The target is an acyl carrier protein from Paenibacillus.

Target sequence: MEITVESRMREIFKSYSVVMSEEELDTPLDELWGVDSITHVQILTTIAQEYNFKITDEDFLFSDLTTFNNIVVFVKQKSA

Starting nanobody, numbered sequentially along its chain: EVQLVESGGGLVQAGGSLRLSCVASGIDNDLFAYAWYRQPPGNERDWVATIILSIPDYADSVKGRFTVSRDNAKNTLYLQMNSLEPEDTATYYCWDIVNQIWGQGTLVTVSS

In silico complex, binder last:
């Protein structure tokens, strides 16, 4: 079985009790059930740790890390 | 290594004020994301406030009385506590959201 960024990220989100339908992959995280600002930061930093990079203030402000799909794009760019 | 050290706790009469500090050391240039929690004697830790970048959020029980802020120069987090009540008696902890590290806590006792 091939491990994709998308599948691994779904596992990380699930570890924080966040499970998304296909329609919710473009939904802002702050509109999802159970995602507060602490959880949002923790998901992002867990992903960054997994892929060996760090999220900075500038990343959080300017890279549009607000939906699952946008975060996937960001991760692929950081890990390419 | 990352360490958080809280200070500023003590004994205060109801209606009084205290300012707590949390100094972070050994932290790389990460996202500034911190929270204050408190643990009343014999109870669970309760969320008090969060500050991410410069945007604060508060538990309903402390809104209008507590203010969280940051010091850009020293990686220092503050909690200004006004109009203190006996129910605010607790050990106060800062929490580094990025590194998932707790401080050792500072005791606040509010007497009636």
């Amino acid at each position: 079985m091939e491990i994709t960024v998308e599948s691994r990220m779904r596992e990380i989100f699930k570890s924080y009790s966040v499970v998304m339908s296909e329609e919710e992959l473009d939904t802002p995280l702050d509109e999802l059930w159970g995602v507060d600002s602490i959880t949002h930061v923790q998901i992002l930093t867990t992903i960054a740790q997994e892929y060996n990079f760090k999220i900075t203030d500038e990343d959080f402000l300017f890279s549009d890390l607000t939906t699952f799909n946008n975060i996937v794009v960001f991760v692929k760019q950081k890990s390419a | 290594e990352v360490q958080l050290v809280e200070s500023g706790g003590g004994l205060v009469q109801a209606g009084g004020s205290l300012r707590l500090s949390c100094v972070a050391s050994g932290i790389d240039n990460d996202l500034f994301a911190y929270a204050w929690y408190r643990q009343p004697p014999g109870n669970e830790r309760d969320w008090v406030a969060t500050i991410i970048l410069s945007i604060p959020d508060y538990a309903d029980s402390v809104k209008g009385r507590f203010t969280v802020s940051r010091d850009n120069a020293k990686n220092t987090l503050y909690l200004q506590m006004n109009s203190l009540e006996p129910e605010d008696t607790a050990t106060y902890y800062c929490w580094d959201i990025v590194n998932q590290i707790w401080g050792q806590g500072t005791l606040v006792t509010v007497s009636s």

Every structure and binding effect described here is a computed prediction, not a measurement.

What does I97Y do in the binder's CDR3, where I97 rests against the target's helical residues I38 and V41? Predicted affinity decreases, and the starting design remains the incumbent. The tyrosine keeps I38 and makes a backbone hydrogen bond to target Q42, but loses V41. The pose shifts, and binder L31 and I52 both leave target F60. The ring is probably too bulky for this spot.

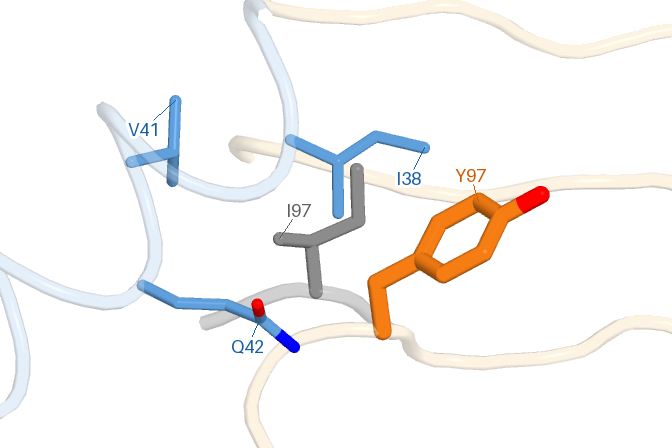
I97Y beside target I38, V41 and Q42, with the old side chain gray, the new one orange and target residues blue. In every panel, a dashed line is a polar contact in that particular model; the text goes by what most predictions agree on, which may be fewer bonds.

What about W95Y, also in CDR3, where the tryptophan only grazes target Q42? Predicted binding is stronger, and the edit enters the incumbent. Y95 hydrogen bonds to Q42, while binder Q100 gains contact with Q42 and a hydrogen bond to target Y16. The tyrosine's hydroxyl likely suits the glutamine's polar amide better than the larger tryptophan ring does.

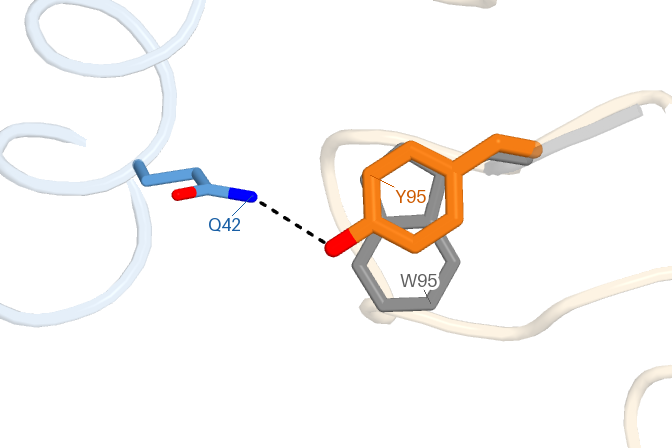
W95Y with target Q42.

Does S54R matter, at a CDR2 serine with no steady contact with the target? Predicted affinity is about the same, and the incumbent keeps its serine. The arginine finds no lasting partner either, so its charge presumably goes unused.

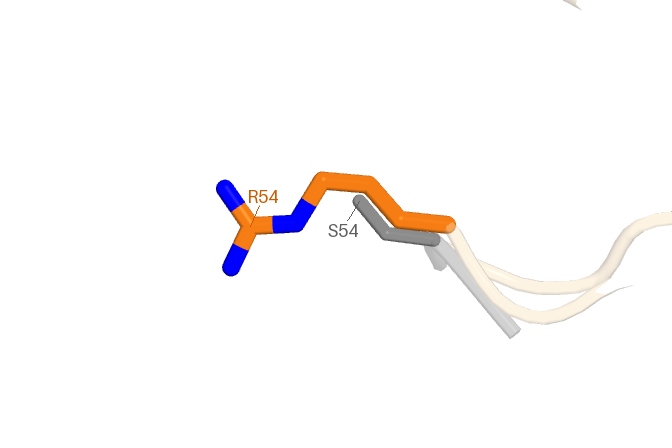
S54R, with no target residue near enough to draw.

How does A35L fare, replacing an alanine at the end of CDR1 that just brushes target I38? The variant is predicted to bind far worse and is dropped. Leucine does press against I38, but the pose moves, Y95 loses its hydrogen bond to Q42, and binder D30 leaves target T56 and D57. The extra bulk seems to push the partners out of register.

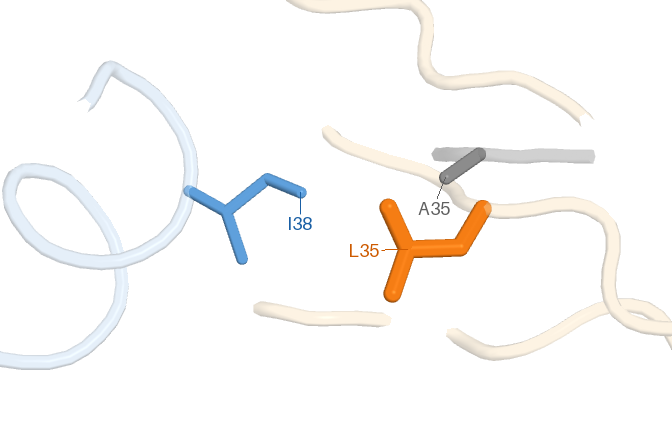
A35L with target I38.

What happens with L31I+Y95W? L31 in CDR1 lies against target I55, T56, D57 and F60, and Y95 hydrogen bonds to Q42. Predicted binding is far weaker, and the pair is rejected. No reliable placement emerges, so there are no new contacts to read. This variant is simply the starting design with L31I, and that design has a defined interface, which suggests that isoleucine's branch near the backbone fits poorly here.

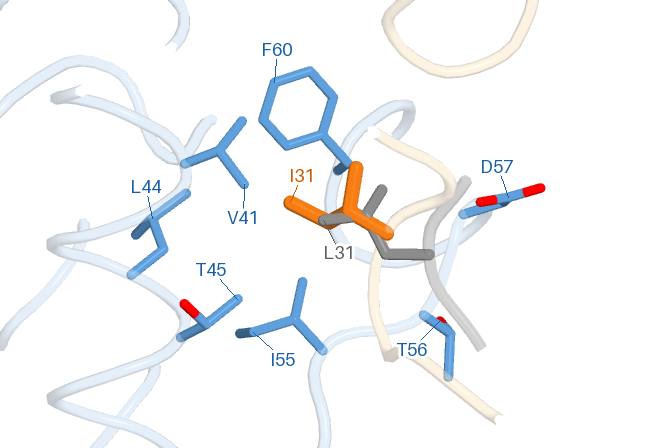
L31I, laid onto the earlier design's pose, with target V41, L44, T45, I55, T56, D57 and F60.

What comes of T50S in CDR2, where the threonine lightly touches target S37 and I38? Predicted affinity hardly moves, so the incumbent stands. The serine settles against I38, while binder I97 loses its packing against Q42. Threonine's methyl group apparently contributes little.

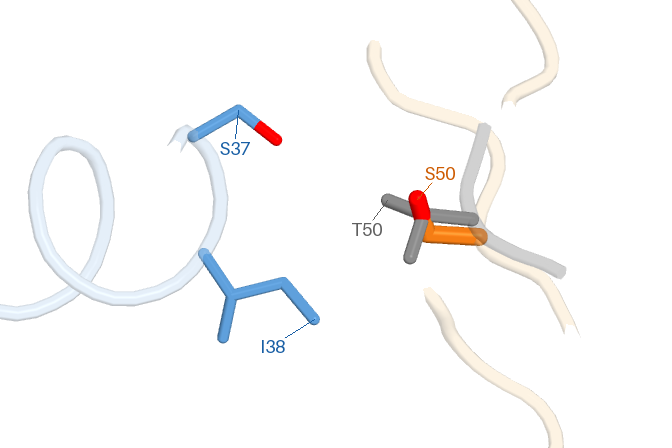
T50S with target S37 and I38.

How does the interface respond to I52F, at a CDR2 isoleucine that sits on target S37, V41 and F60? Predicted binding is weaker, and I52 stays. The ring keeps V41 and F60 and trades S37 for L44. In CDR1, binder D30 gains a salt bridge to target K54 but loses T56 and its backbone pairing with target D57. The larger side chain may fit only at the cost of disturbing that neighboring loop.

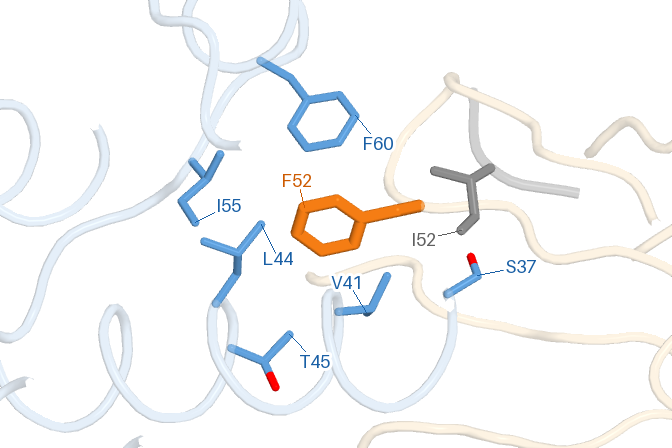
I52F with target S37, V41, L44, T45, I55 and F60.

What follows from I52L+I97L? Binder I52 covers target S37, V41 and F60, while I97 contacts I38, V41 and Q42, with a backbone hydrogen bond to Q42. Predicted affinity decreases sharply, and the incumbent keeps both isoleucines. The variant cannot be positioned on the target with any certainty. Leucine matches isoleucine in size and greasiness, so shape probably matters around V41, though the loss cannot be assigned to either edit.

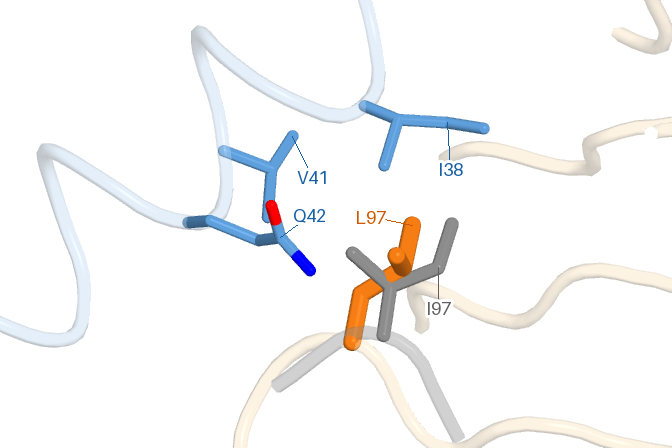
I97L with target I38, V41 and Q42.

What is the effect of A35S+V98F, given that binder A35 skims target I38 and V98 in CDR3 leans on T45? The pair is predicted to bind worse and is not kept. S35 still only skims I38, while F98 spreads over target V41, T45 and I55 and adds a backbone hydrogen bond to T45. Binder L31 and A33 also reach V41, but D30 again loses target T56 and D57. That loss may outweigh the gains, although this round does not separate the two edits.

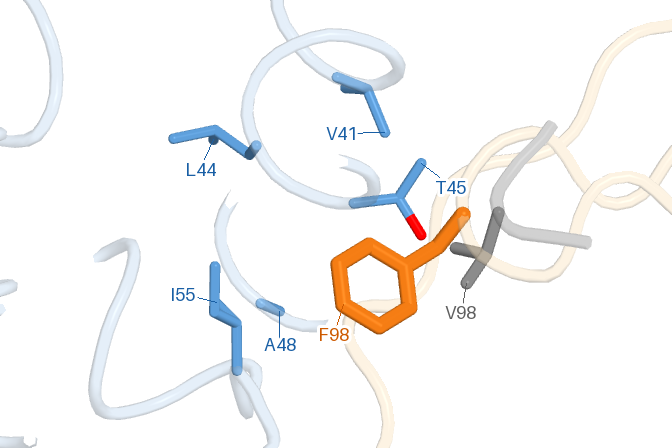
V98F with target V41, L44, T45, A48 and I55.

Where does I52T+Y95S lead, altering the binder's contact with target S37, V41 and F60 along with its hydrogen bond to Q42? Predicted binding is much weaker, and the incumbent is unchanged. No dependable complex is modelled. Threonine offers less hydrophobic surface and serine has far less reach than tyrosine, so either edit, or both, could be responsible.

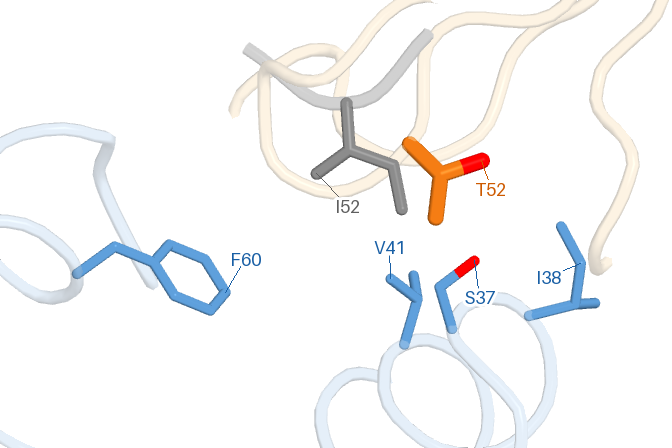
I52T with target S37, V41, I38 and F60.

What does L53S change in CDR2, where the leucine lies across target D57, F60 and L61? Predicted affinity increases, and S53 joins Y95 in the incumbent. The serine gives up F60, stays against D57 and L61, and hydrogen bonds to D57. Binder L31 also gains a backbone hydrogen bond with target I55, and D30 gains contact with K54. A small polar group is plausibly a better neighbor for the target's aspartate, and may let CDR1 settle in.

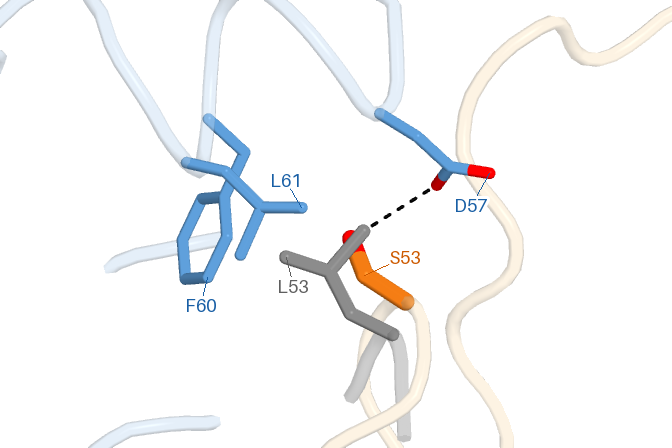
L53S with target D57, F60 and L61.

How does A35F play out, at the binder alanine on the fringe of target I38? Predicted affinity falls steeply, and the alanine stays. The ring meets I38, but the hydrogen bonds from binder Y95 to Q42 and from S53 to target D57 disappear. As with leucine, a large side chain here appears to win a local contact while spoiling better ones.

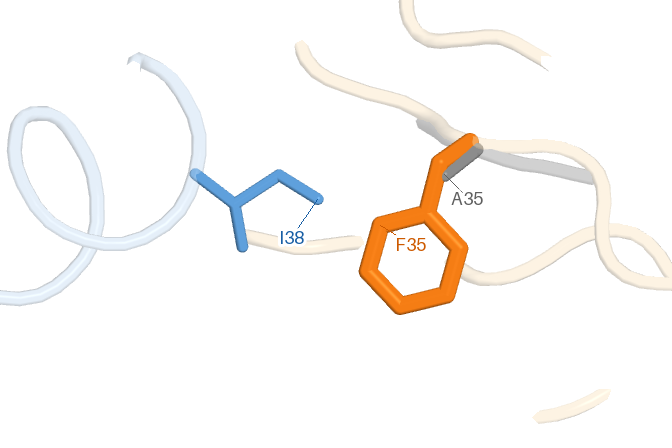
A35F with target I38.

Does S54R behave differently next to S53, with binder S54 still lacking a steady partner? Predicted binding is essentially unchanged, and the edit is left out. The arginine again makes no consistent contact, suggesting that this position lies outside the working interface.

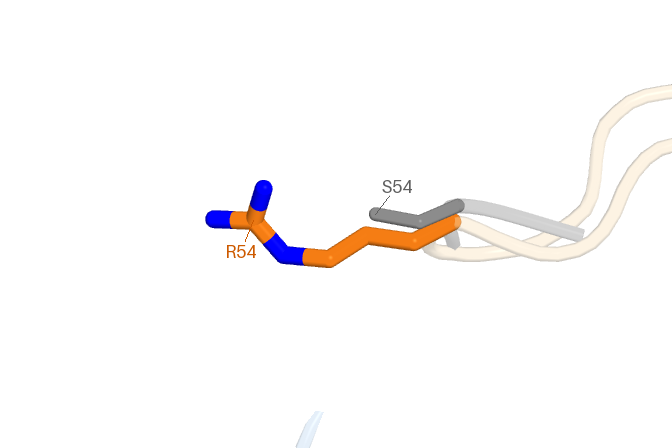
S54R, with no target residue within drawing range.

What results from T50L+D57E in CDR2, where T50 grazes target S37 and I38 and the binder's own D57 has no stable contact? This variant is predicted to bind better and becomes the incumbent. L50 nestles against target I38, and E57 hydrogen bonds to target S37. Leucine's hydrophobic surface and glutamate's longer reach could each help, but their shares are unknown. Binder S53 loses its hydrogen bond to target D57, so that bond seems dispensable here.

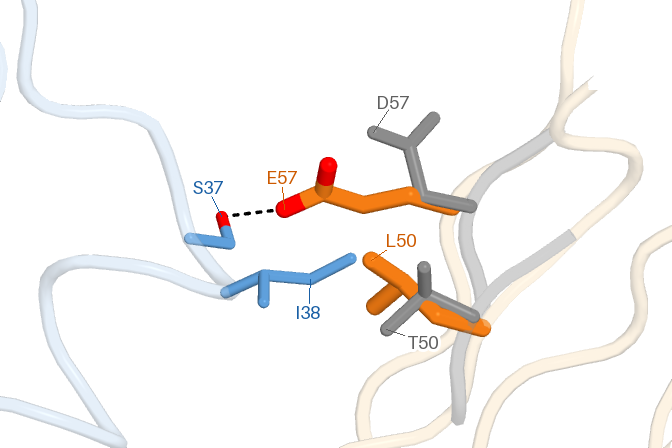
T50L+D57E with target S37 and I38.

And what of S54R now that binder S54 just reaches target L61? Predicted affinity stays about level, and the incumbent holds. The arginine brushes target L61 and F62, glancing hydrophobic contacts that probably offer a charged side chain little.

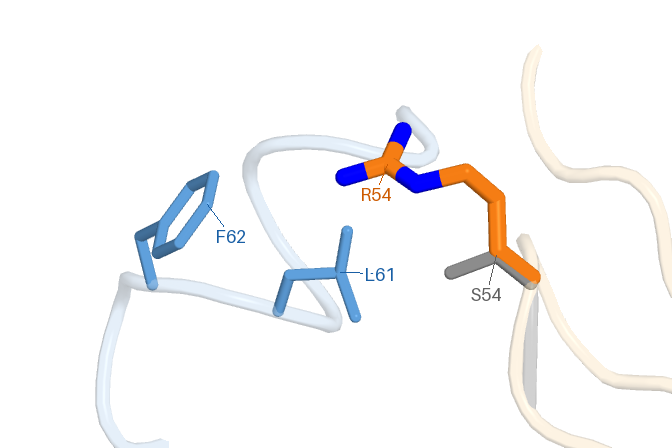
S54R with target L61 and F62.

What does D30N do in CDR1, where the aspartate lies against target K54 and T56 and pairs backbone to backbone with target D57? The variant is predicted to bind about equally well, and D30 is retained. Asparagine preserves all these contacts, which implies that shape and backbone position matter more here than negative charge.

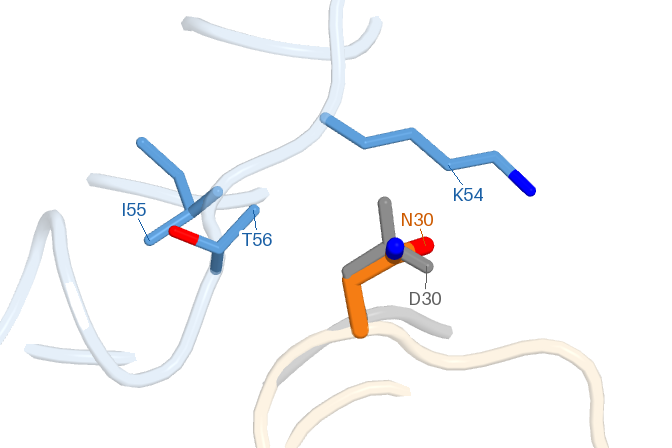
D30N with target K54, I55 and T56.

The best design overall carries T50L+L53S+D57E+W95Y. It is predicted to bind far better than the starting nanobody, and its interface is modelled with confidence.

Final sequence: EVQLVESGGGLVQAGGSLRLSCVASGIDNDLFAYAWYRQPPGNERDWVALIISSIPEYADSVKGRFTVSRDNAKNTLYLQMNSLEPEDTATYYCYDIVNQIWGQGTLVTVSS

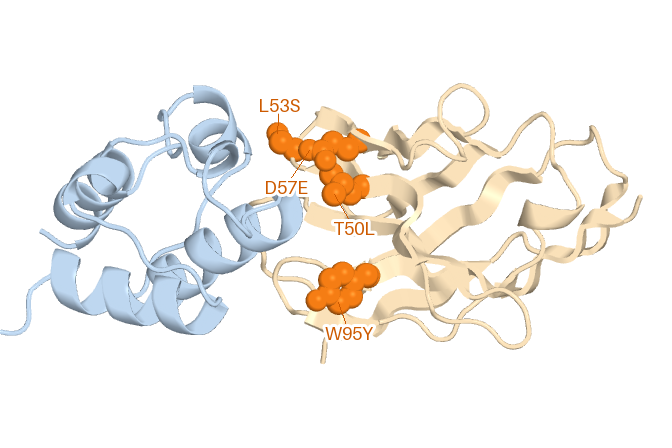
The whole final complex, with the target pale blue, the binder pale orange and side chains that differ from the start as orange spheres.

Against this target, the predictions favor aliphatic side chains of the right shape on the helical surface formed by I38, V41, T45 and F60. Binder L31, I52 and I97 carry much of this contact, flanked by L50 and V98. Around them, the predictions favor polar groups that reach polar partners: tyrosine at binder 95 for target Q42, a small serine at 53 beside target D57, and glutamate at 57 for target S37, although the glutamate is only tested together with L50.

The target's stretch from K54 to D57 is held by CDR1, through backbone hydrogen bonds from binder D28, D30, L31 and F32 and a salt bridge from D28 to K54. Framework residues R70 and K74 supply positive partners for target D57. Binder positions 30 and 54 tolerate the edits tried, with no predicted gain.

The predictions disfavor bulk at binder 35, aromatic rings at 52 or 97, and isoleucine at 31, and they argue against swapping both 52 and 97 to leucine. An added contact is a poor trade when it shifts the pose or costs the hydrogen bonds to target Q42 and the backbone around target D57.